Target, the ferric uptake regulation protein from a Gammaproteobacteria bacterium: MIDLVYIAILKANRLRPTTVRLAVLSVMSDYEEGTHFTIEKIFDDLISSGVRKSVGSIYRTLKEFEDSGIVIRHQFDSIGTVYESNTGPDHDHTVCVVCGKIKEFYKPEFDSLRKEVVSESKGRLIKHTQTLYVMCEDCL

Starting binder, an antibody Fv: VH: QVQLKESGPGLVAPSQSLSITCTVSGFSLTDYHVNWIRQPPGKGLEWLGMIFSDGDTVYNSALKSRLSITKDNSKSQVFLKMNSLQTDDTARYYCARSGSRGLIILLFDYWGQGTLVTVSA VL: DIQMTQTTSSLSASLGDRVTISCRASHDVRKWLNWYQQKPDGTLKLLIYYASRLQSGVPSRFSGSGSGTDYSLTISNLEQEDVATYFCQQDRRLPPTFGGGTKLEIK

Computed backbone of the complex, before any changes:
Amino acid sequence: MIDLVYIAILKANRLRPTTVRLAVLSVMSDYEEGTHFTIEKIFDDLISSGVRKSVGSIYRTLKEFEDSGIVIRHQFDSIGTVYESNTGPDHDHTVCVVCGKIKEFYKPEFDSLRKEVVSESKGRLIKHTQTLYVMCEDCL
Amino acid sequence: QVQLKESGPGLVAPSQSLSITCTVSGFSLTDYHVNWIRQPPGKGLEWLGMIFSDGDTVYNSALKSRLSITKDNSKSQVFLKMNSLQTDDTARYYCARSGSRGLIILLFDYWGQGTLVTVSA
Amino acid sequence: DIQMTQTTSSLSASLGDRVTISCRASHDVRKWLNWYQQKPDGTLKLLIYYASRLQSGVPSRFSGSGSGTDYSLTISNLEQEDVATYFCQQDRRLPPTFGGGTKLEIK
Repeated sequence: MIDLVYIAILKANRLRPTTVRLAVLSVMSDYEEGTHFTIEKIFDDLISSGVRKSVGSIYRTLKEFEDSGIVIRHQFDSIGTVYESNTGPDHDHTVCVVCGKIKEFYKPEFDSLRKEVVSESKGRLIKHTQTLYVMCEDCL
Repeated sequence: QVQLKESGPGLVAPSQSLSITCTVSGFSLTDYHVNWIRQPPGKGLEWLGMIFSDGDTVYNSALKSRLSITKDNSKSQVFLKMNSLQTDDTARYYCARSGSRGLIILLFDYWGQGTLVTVSA
Repeated sequence: DIQMTQTTSSLSASLGDRVTISCRASHDVRKWLNWYQQKPDGTLKLLIYYASRLQSGVPSRFSGSGSGTDYSLTISNLEQEDVATYFCQQDRRLPPTFGGGTKLEIK
């Protein structure tokens, strides 16, 4: 069953509520908070829900969602391209180089230091990304 | 400065129609969505519907097509019309802005002051 | 529709107190939960969105928490200007729905 809120989300972003867009939005919205997912995971989950769409159409849909601010796309070393739902303020990531586990973090001390650096450059901060490549507790 | 202000009739007789105007400033109606929310006296808030930046609309199905939301982008005005008023439609009526992009589209970040509408026989 | 319940309709506290206001949803709203402040003159202001995220310009003494069906708003170091009614609102499903409100008064 298509939830009316997904139709509203797509319309709010000036996207027609096509079958593939509704399906992708519905699947990703069922993931737990903070889930990072690949195109392949979306593809597999669509098939499991009875929806047959090509990897190419899913890629184009995720690109549209990235451009609209519905998803965030990340490129992480050792694990490649992943996406997440865009539900709020920026955060940073740790990535385990052994198992690929991704964890989100926010430290206001880093935020303060980044603001100081930008002030020294006399520019305006548009975007930051920060990834710490680690060996997680389970892989030590 | 983002502002929204409602202007309505105050007192309306039962079975008549309500018309309220929301005048906005500090943002464009082509960039943001506008919502109508009401609050009966001493009670909570009820979402009535919204008009998207592109002019499409979505209504609370509980209000059974009594509602019409329209806008005039050039005048920065959004209009609520409600037909067949009854006494339980007495409420403070608010307009509120919601997000222009992304996943979170029903977050009301700026509100008008509200206008009281009394429906009395 | 998702029903939002704030079981405490009125609450009294002293200046400087820490106050917690509860909100329960009839269905899992997955942190799609916002908090609003309504002053006695009827004006409304967004405080918290996505359960715990502080809106720009809102004092840091306000915080939100919760998951699933149970959410709360906490006000630390209560000030006179915090006299208001507080509403939770879910934006997980259409129609978006509000709790009945919790009126906060200073003793």

Binder residues carry H: or L: for the heavy or light chain and are numbered sequentially along each; target residues have no prefix. The heavy chain covered a helical patch at A8, I9, K11 and A12, reaching N13, R14 and I70. The light chain met D3 to V5, D30 to E33, and the loop from T87 to P89. All structures and outcomes here were computed predictions, not measurements.

The first mutant combined I to Y at position H:104 with K to E at L:31. The isoleucine had rested against T87, and the lysine had formed a salt bridge with E33. The predicted grip on the target tightened, and this became the working design. H:Y104 kept the packing and added a hydrogen bond to the T87 backbone, while L:W32 gained contact with T87 and L:R53 bonded to the G88 backbone. These gains probably outweighed the lost salt bridge.

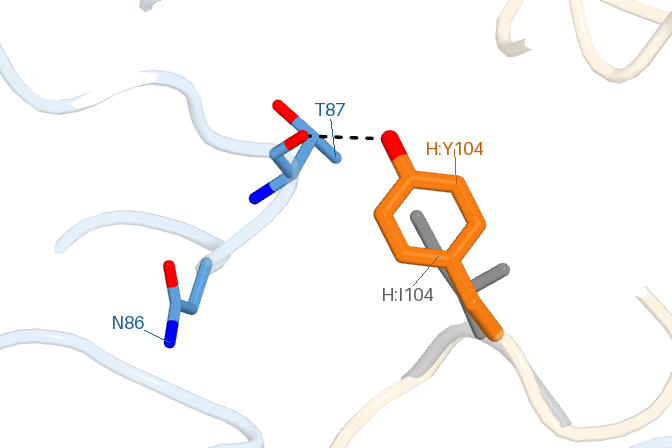
I to Y at H:104, with the old side chain gray, the new one orange, and target residues N86 and T87 blue. The close-ups each come from a single predicted structure, whose polar contacts are dashed; a bond that most other predictions lack is treated as absent in the text.

Next came G to I at H:102 and Y to L at H:104. The glycine backbone had hydrogen-bonded to N13 and S68, and the tyrosine to T87. Set against the working design, this mutant was a far weaker predicted binder. H:I102 lay against I70 but lost the glycine's bonds, and H:L104 only grazed T87. A branched side chain may have disturbed a loop shape that glycine allowed.

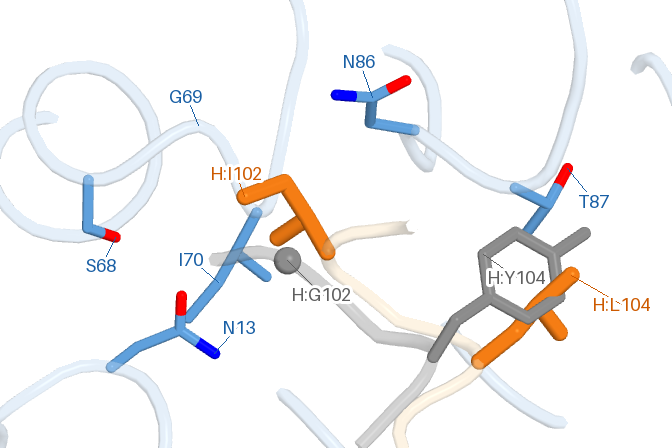
G to I at H:102 and Y to L at H:104, near N13, S68, I70 and T87.

S to G at H:100 was paired with R to K at L:30. The serine had no stable contact; the arginine had bonded to the backbones of D30 and Y31. The modelled hold was neither appreciably tighter nor looser, and the working design stayed. Both new residues merely brushed the target, and H:H33 and H:R101 also lost backbone bonds, suggesting that these polar contacts contributed little or were compensated.

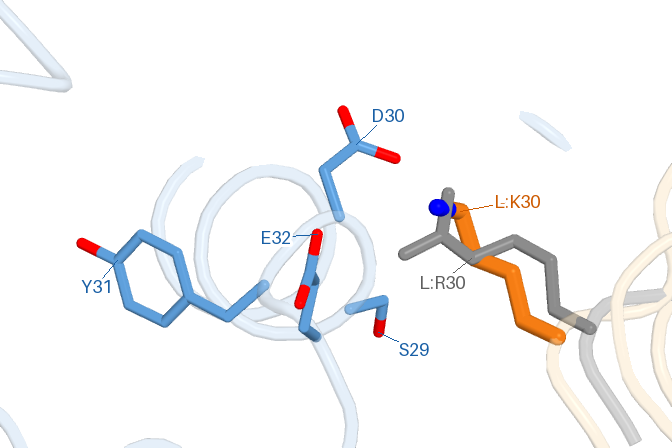
R to K at L:30, beside S29, D30 and Y31.

Another mutant carried L to F at H:103 and Y to F at L:50. The leucine had nestled against I9 and I70, the tyrosine against E33 and T87. It was expected to bind far less avidly than the working design. H:F103 reached L25, M28, S85 and T87 but left I9, and L:F50 lost T87. Touching more residues did not ensure a better fit, though either the added bulk or the missing hydroxyl could have been responsible.

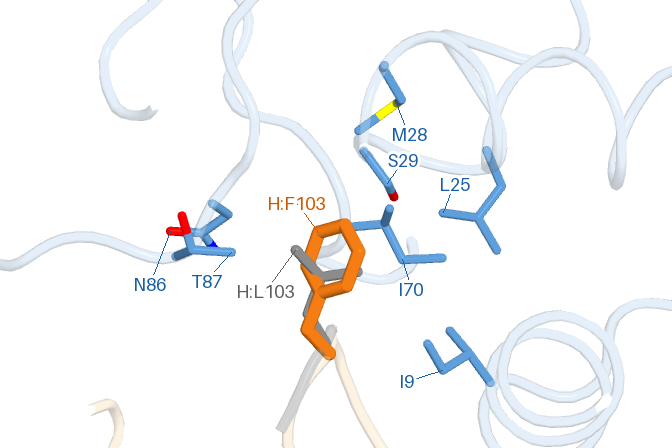
L to F at H:103, among I9, L25, M28, I70 and T87.

Y to H at H:104 came with R to V at L:92, replacing residues that had hydrogen-bonded to T87 and Y6, respectively. Upon these substitutions, the complex was predicted to form less readily. Histidine preserved the T87 contacts, but valine lost Y6, L:W32 left T87, and L:R53 lost its backbone bonds. The cost may have been spread across the light chain.

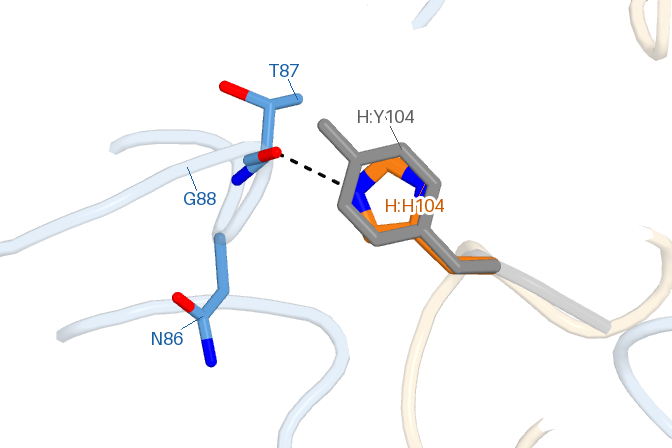
Y to H at H:104, beside N86, T87 and G88.

The next pair was F to L at H:52 and L to N at H:103. The phenylalanine had covered A8, K11 and A12, and the leucine I9 and I70. Predicted affinity fell sharply. No reliable pose emerged, so new contacts could not be read. Shrinking one hydrophobic side chain and making another polar plausibly left the target's nonpolar patch poorly covered.

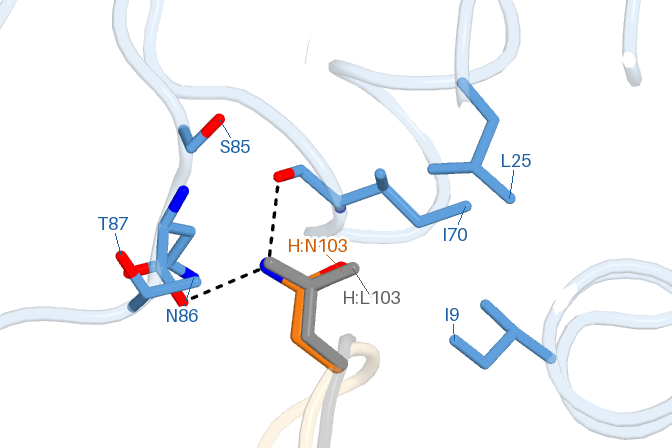
L to N at H:103, with I9, L25 and I70.

I to M at H:105 accompanied R to N at L:30. The isoleucine had sat on A8, I9 and A12, while the arginine had bonded to D30 and Y31. The computed grip loosened greatly, and the binder's placement was uncertain. Since those arginine bonds had been lost before with little net effect, flexible methionine fitting poorly against the helix was the likelier, though unproven, cause.

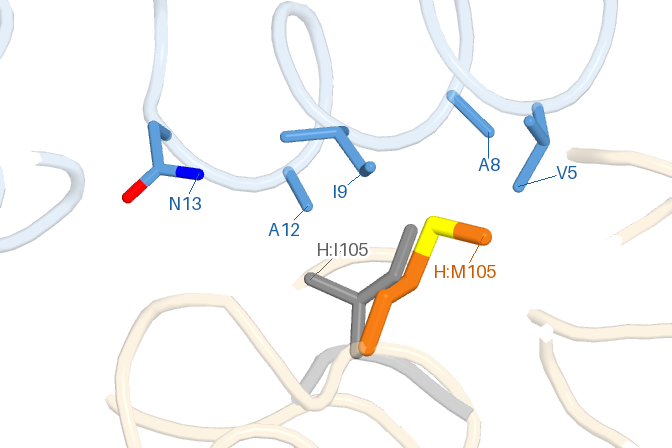
I to M at H:105, overlaid on the working design's pose near A8, I9 and A12.

Y to N at H:104 was tried with L to S at L:94. The tyrosine had engaged T87, and the leucine L4 and V5. Compared with the working design, the mutant was modelled as a much weaker binder. Its pose was too uncertain to interpret. Asparagine may have been too short to replace the tyrosine ring, but the serine's share was unknown.

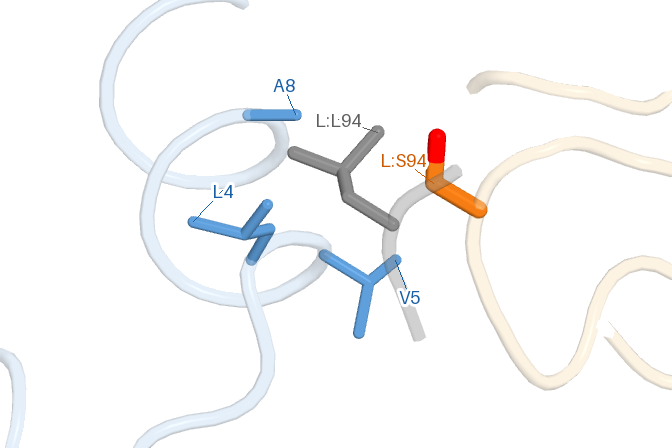
L to S at L:94, with L4, V5 and A8.

Then came D to N at H:54 and R to K at L:53. The aspartate had only skimmed K11 and R14; the arginine had paired with E33, bonded to the T87 and G88 backbones, and touched P89. The predicted effect was a far looser hold. H:N54 bonded to the K11 backbone, and L:K53 kept the salt bridge without the backbone bonds. Elsewhere, H:R101 switched partners, and heavy-chain bonds to A12 and R14 vanished. Removing a negative charge near K11 and R14 may have mattered.

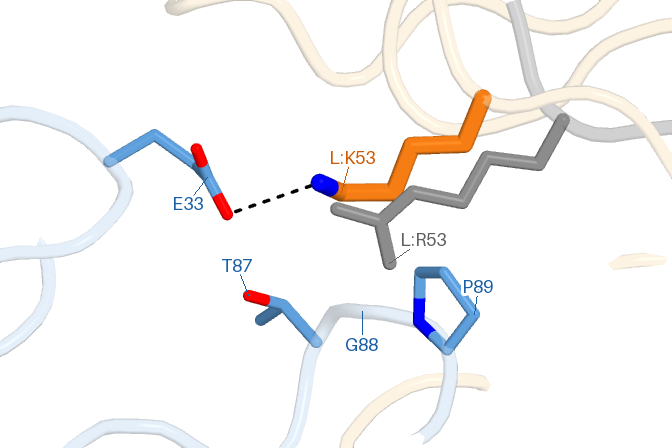
R to K at L:53, beside E33, T87, G88 and P89.

Two neighbours changed together, R to K at L:93 and L to F at L:94. The arginine had scarcely reached V5, while the leucine had leaned on L4 and V5. This binder was expected to bind much less avidly than the working design. Yet L:K93 formed a salt bridge with D3, and L:F94 extended the packing to A8. The contacts did not explain the loss, although the ring may have crowded the helix.

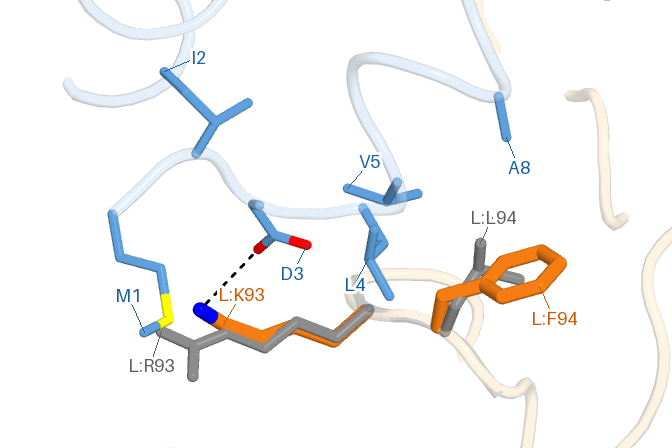
R to K at L:93 and L to F at L:94, near D3, L4, V5 and A8.

G to E at H:102 was combined with Y to E at L:50. The glycine had bonded to N13 and S68, and the tyrosine had lain against E33 and T87. The complex was predicted to form far less readily. No dependable pose was found. Losing glycine may again have strained the loop, and glutamate at L:50 could have repelled E33.

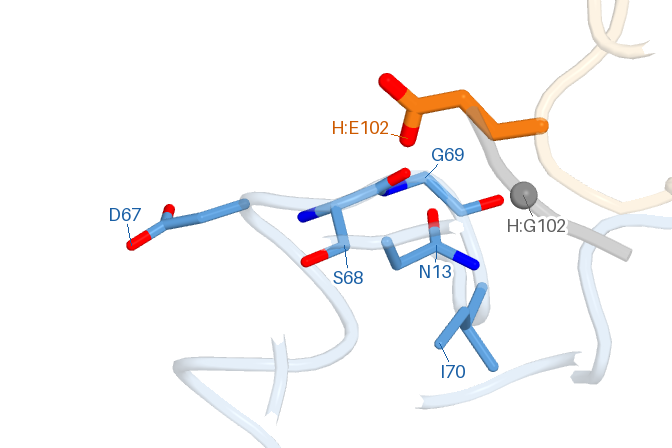
G to E at H:102, overlaid on the working design's pose near N13, D67 and S68.

W to Y at L:32 was paired with R to K at L:53. The tryptophan had touched T87, and the arginine E33 and the T87 to P89 loop. With these substitutions, computed affinity fell. The smaller L:Y32 hardly reached T87, while L:K53 kept the G88 bond but lost the T87 bond and the salt bridge. Thinner contact around T87 was a possible cause.

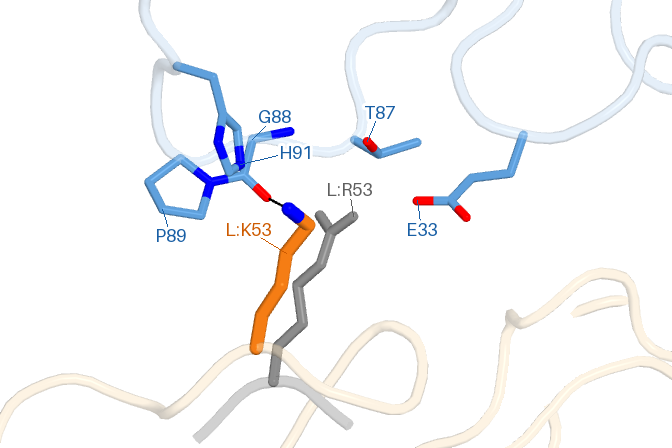
R to K at L:53, with E33, T87, G88 and P89.

S to W at H:53 came with L to G at L:94. The serine had hydrogen-bonded to R14, and the leucine had contacted L4 and V5. The predicted grip tightened, and both substitutions entered the working design. H:W53 spread over A12 and R14 and bonded to the K11 backbone. The L:G94 backbone bonded to D3, while H:W47 and H:V58 now met L4. Tryptophan probably buried more surface and glycine may have let the helix settle closer, but neither was tested alone.

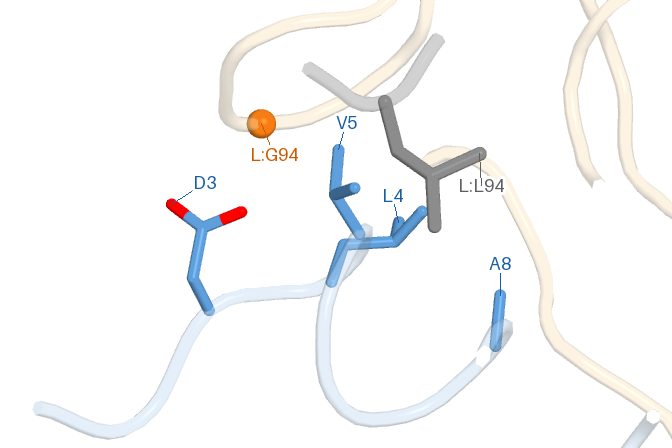
L to G at L:94, beside D3, L4, V5 and A8.

On that background, V to Y at H:58 joined R to Y at L:30. The valine had touched L4, and the arginine the D30 and Y31 backbones. Set against the working design, this was a weaker predicted binder. H:Y58 added a bond to the L4 backbone and contact with A8, whereas L:Y30 made no lasting contact. Either disengagement at L:30 or extra bulk beside L4 could have outweighed those gains.

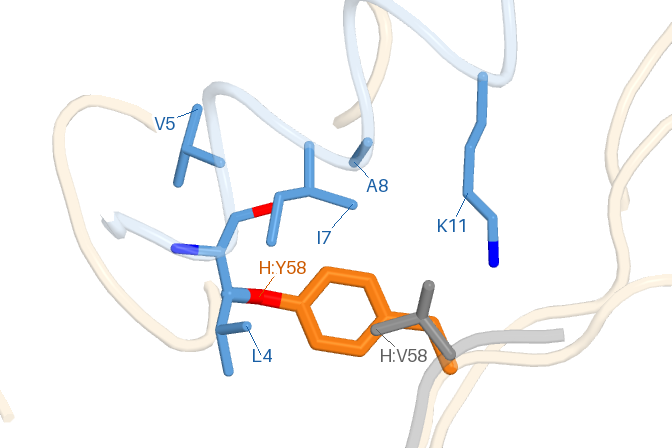
V to Y at H:58, near L4, I7 and A8.

T to D at H:30 was tried with R to V at L:53. The threonine backbone had bonded to R14; the arginine had bonded to T87 and G88 and touched P89. The modelled hold was about as tight as before, so neither substitution was kept. H:D30 retained the backbone bond, and L:V53 kept only P89. The arginine's bonds were perhaps dispensable, unless the new negative charge near R14 offset their loss.

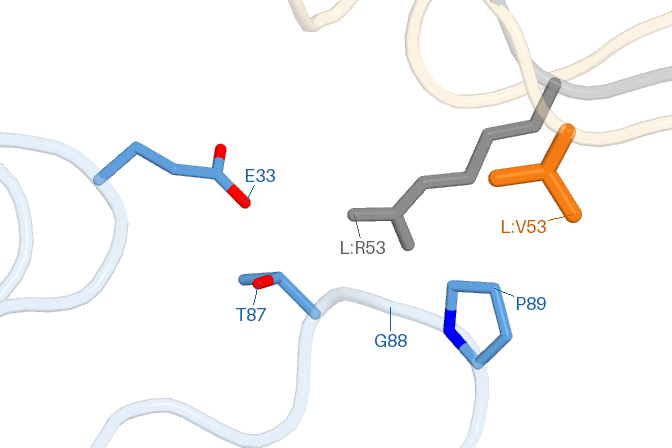
R to V at L:53, beside T87, G88 and P89.

The best design overall carried H:W53, H:Y104, L:E31 and L:G94, and was predicted to bind more tightly than the start: VH: QVQLKESGPGLVAPSQSLSITCTVSGFSLTDYHVNWIRQPPGKGLEWLGMIFWDGDTVYNSALKSRLSITKDNSKSQVFLKMNSLQTDDTARYYCARSGSRGLYILLFDYWGQGTLVTVSA VL: DIQMTQTTSSLSASLGDRVTISCRASHDVREWLNWYQQKPDGTLKLLIYYASRLQSGVPSRFSGSGSGTDYSLTISNLEQEDVATYFCQQDRRGPPTFGGGTKLEIK

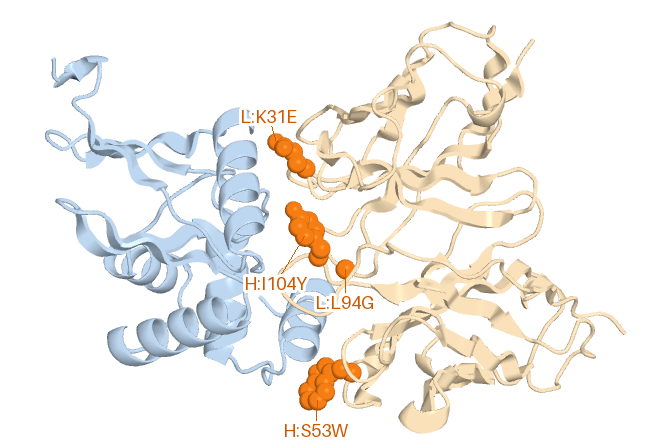
The final complex, with the target pale blue, the binder pale orange, and side chains that differ from the start as orange spheres.

For this target, the predictions favored a hydrophobic centre of H:F52, H:L103 and H:I105 over A8, I9, A12 and I70, with glycine at H:102 presenting its backbone to N13. Around it, they favored aromatic side chains able to both pack and hydrogen-bond: H:W53 at K11 to R14, and H:Y104 at T87, supported by L:W32 and L:Y50. Glycine suited L:94 in the company of H:W53, and the best design kept acidic H:D54 and H:D56 near K11. The E33 salt bridge from L:31 was expendable, and the arginines at L:30 and L:53 were replaceable in some pairings.

The predictions disfavored mutants that added a side chain at H:102, altered the hydrophobic centre, replaced H:Y104 with something smaller, placed new rings beside L4, or put glutamate at L:50. Because every substitution had a partner, these preferences were firmer for the pairs than for any single residue.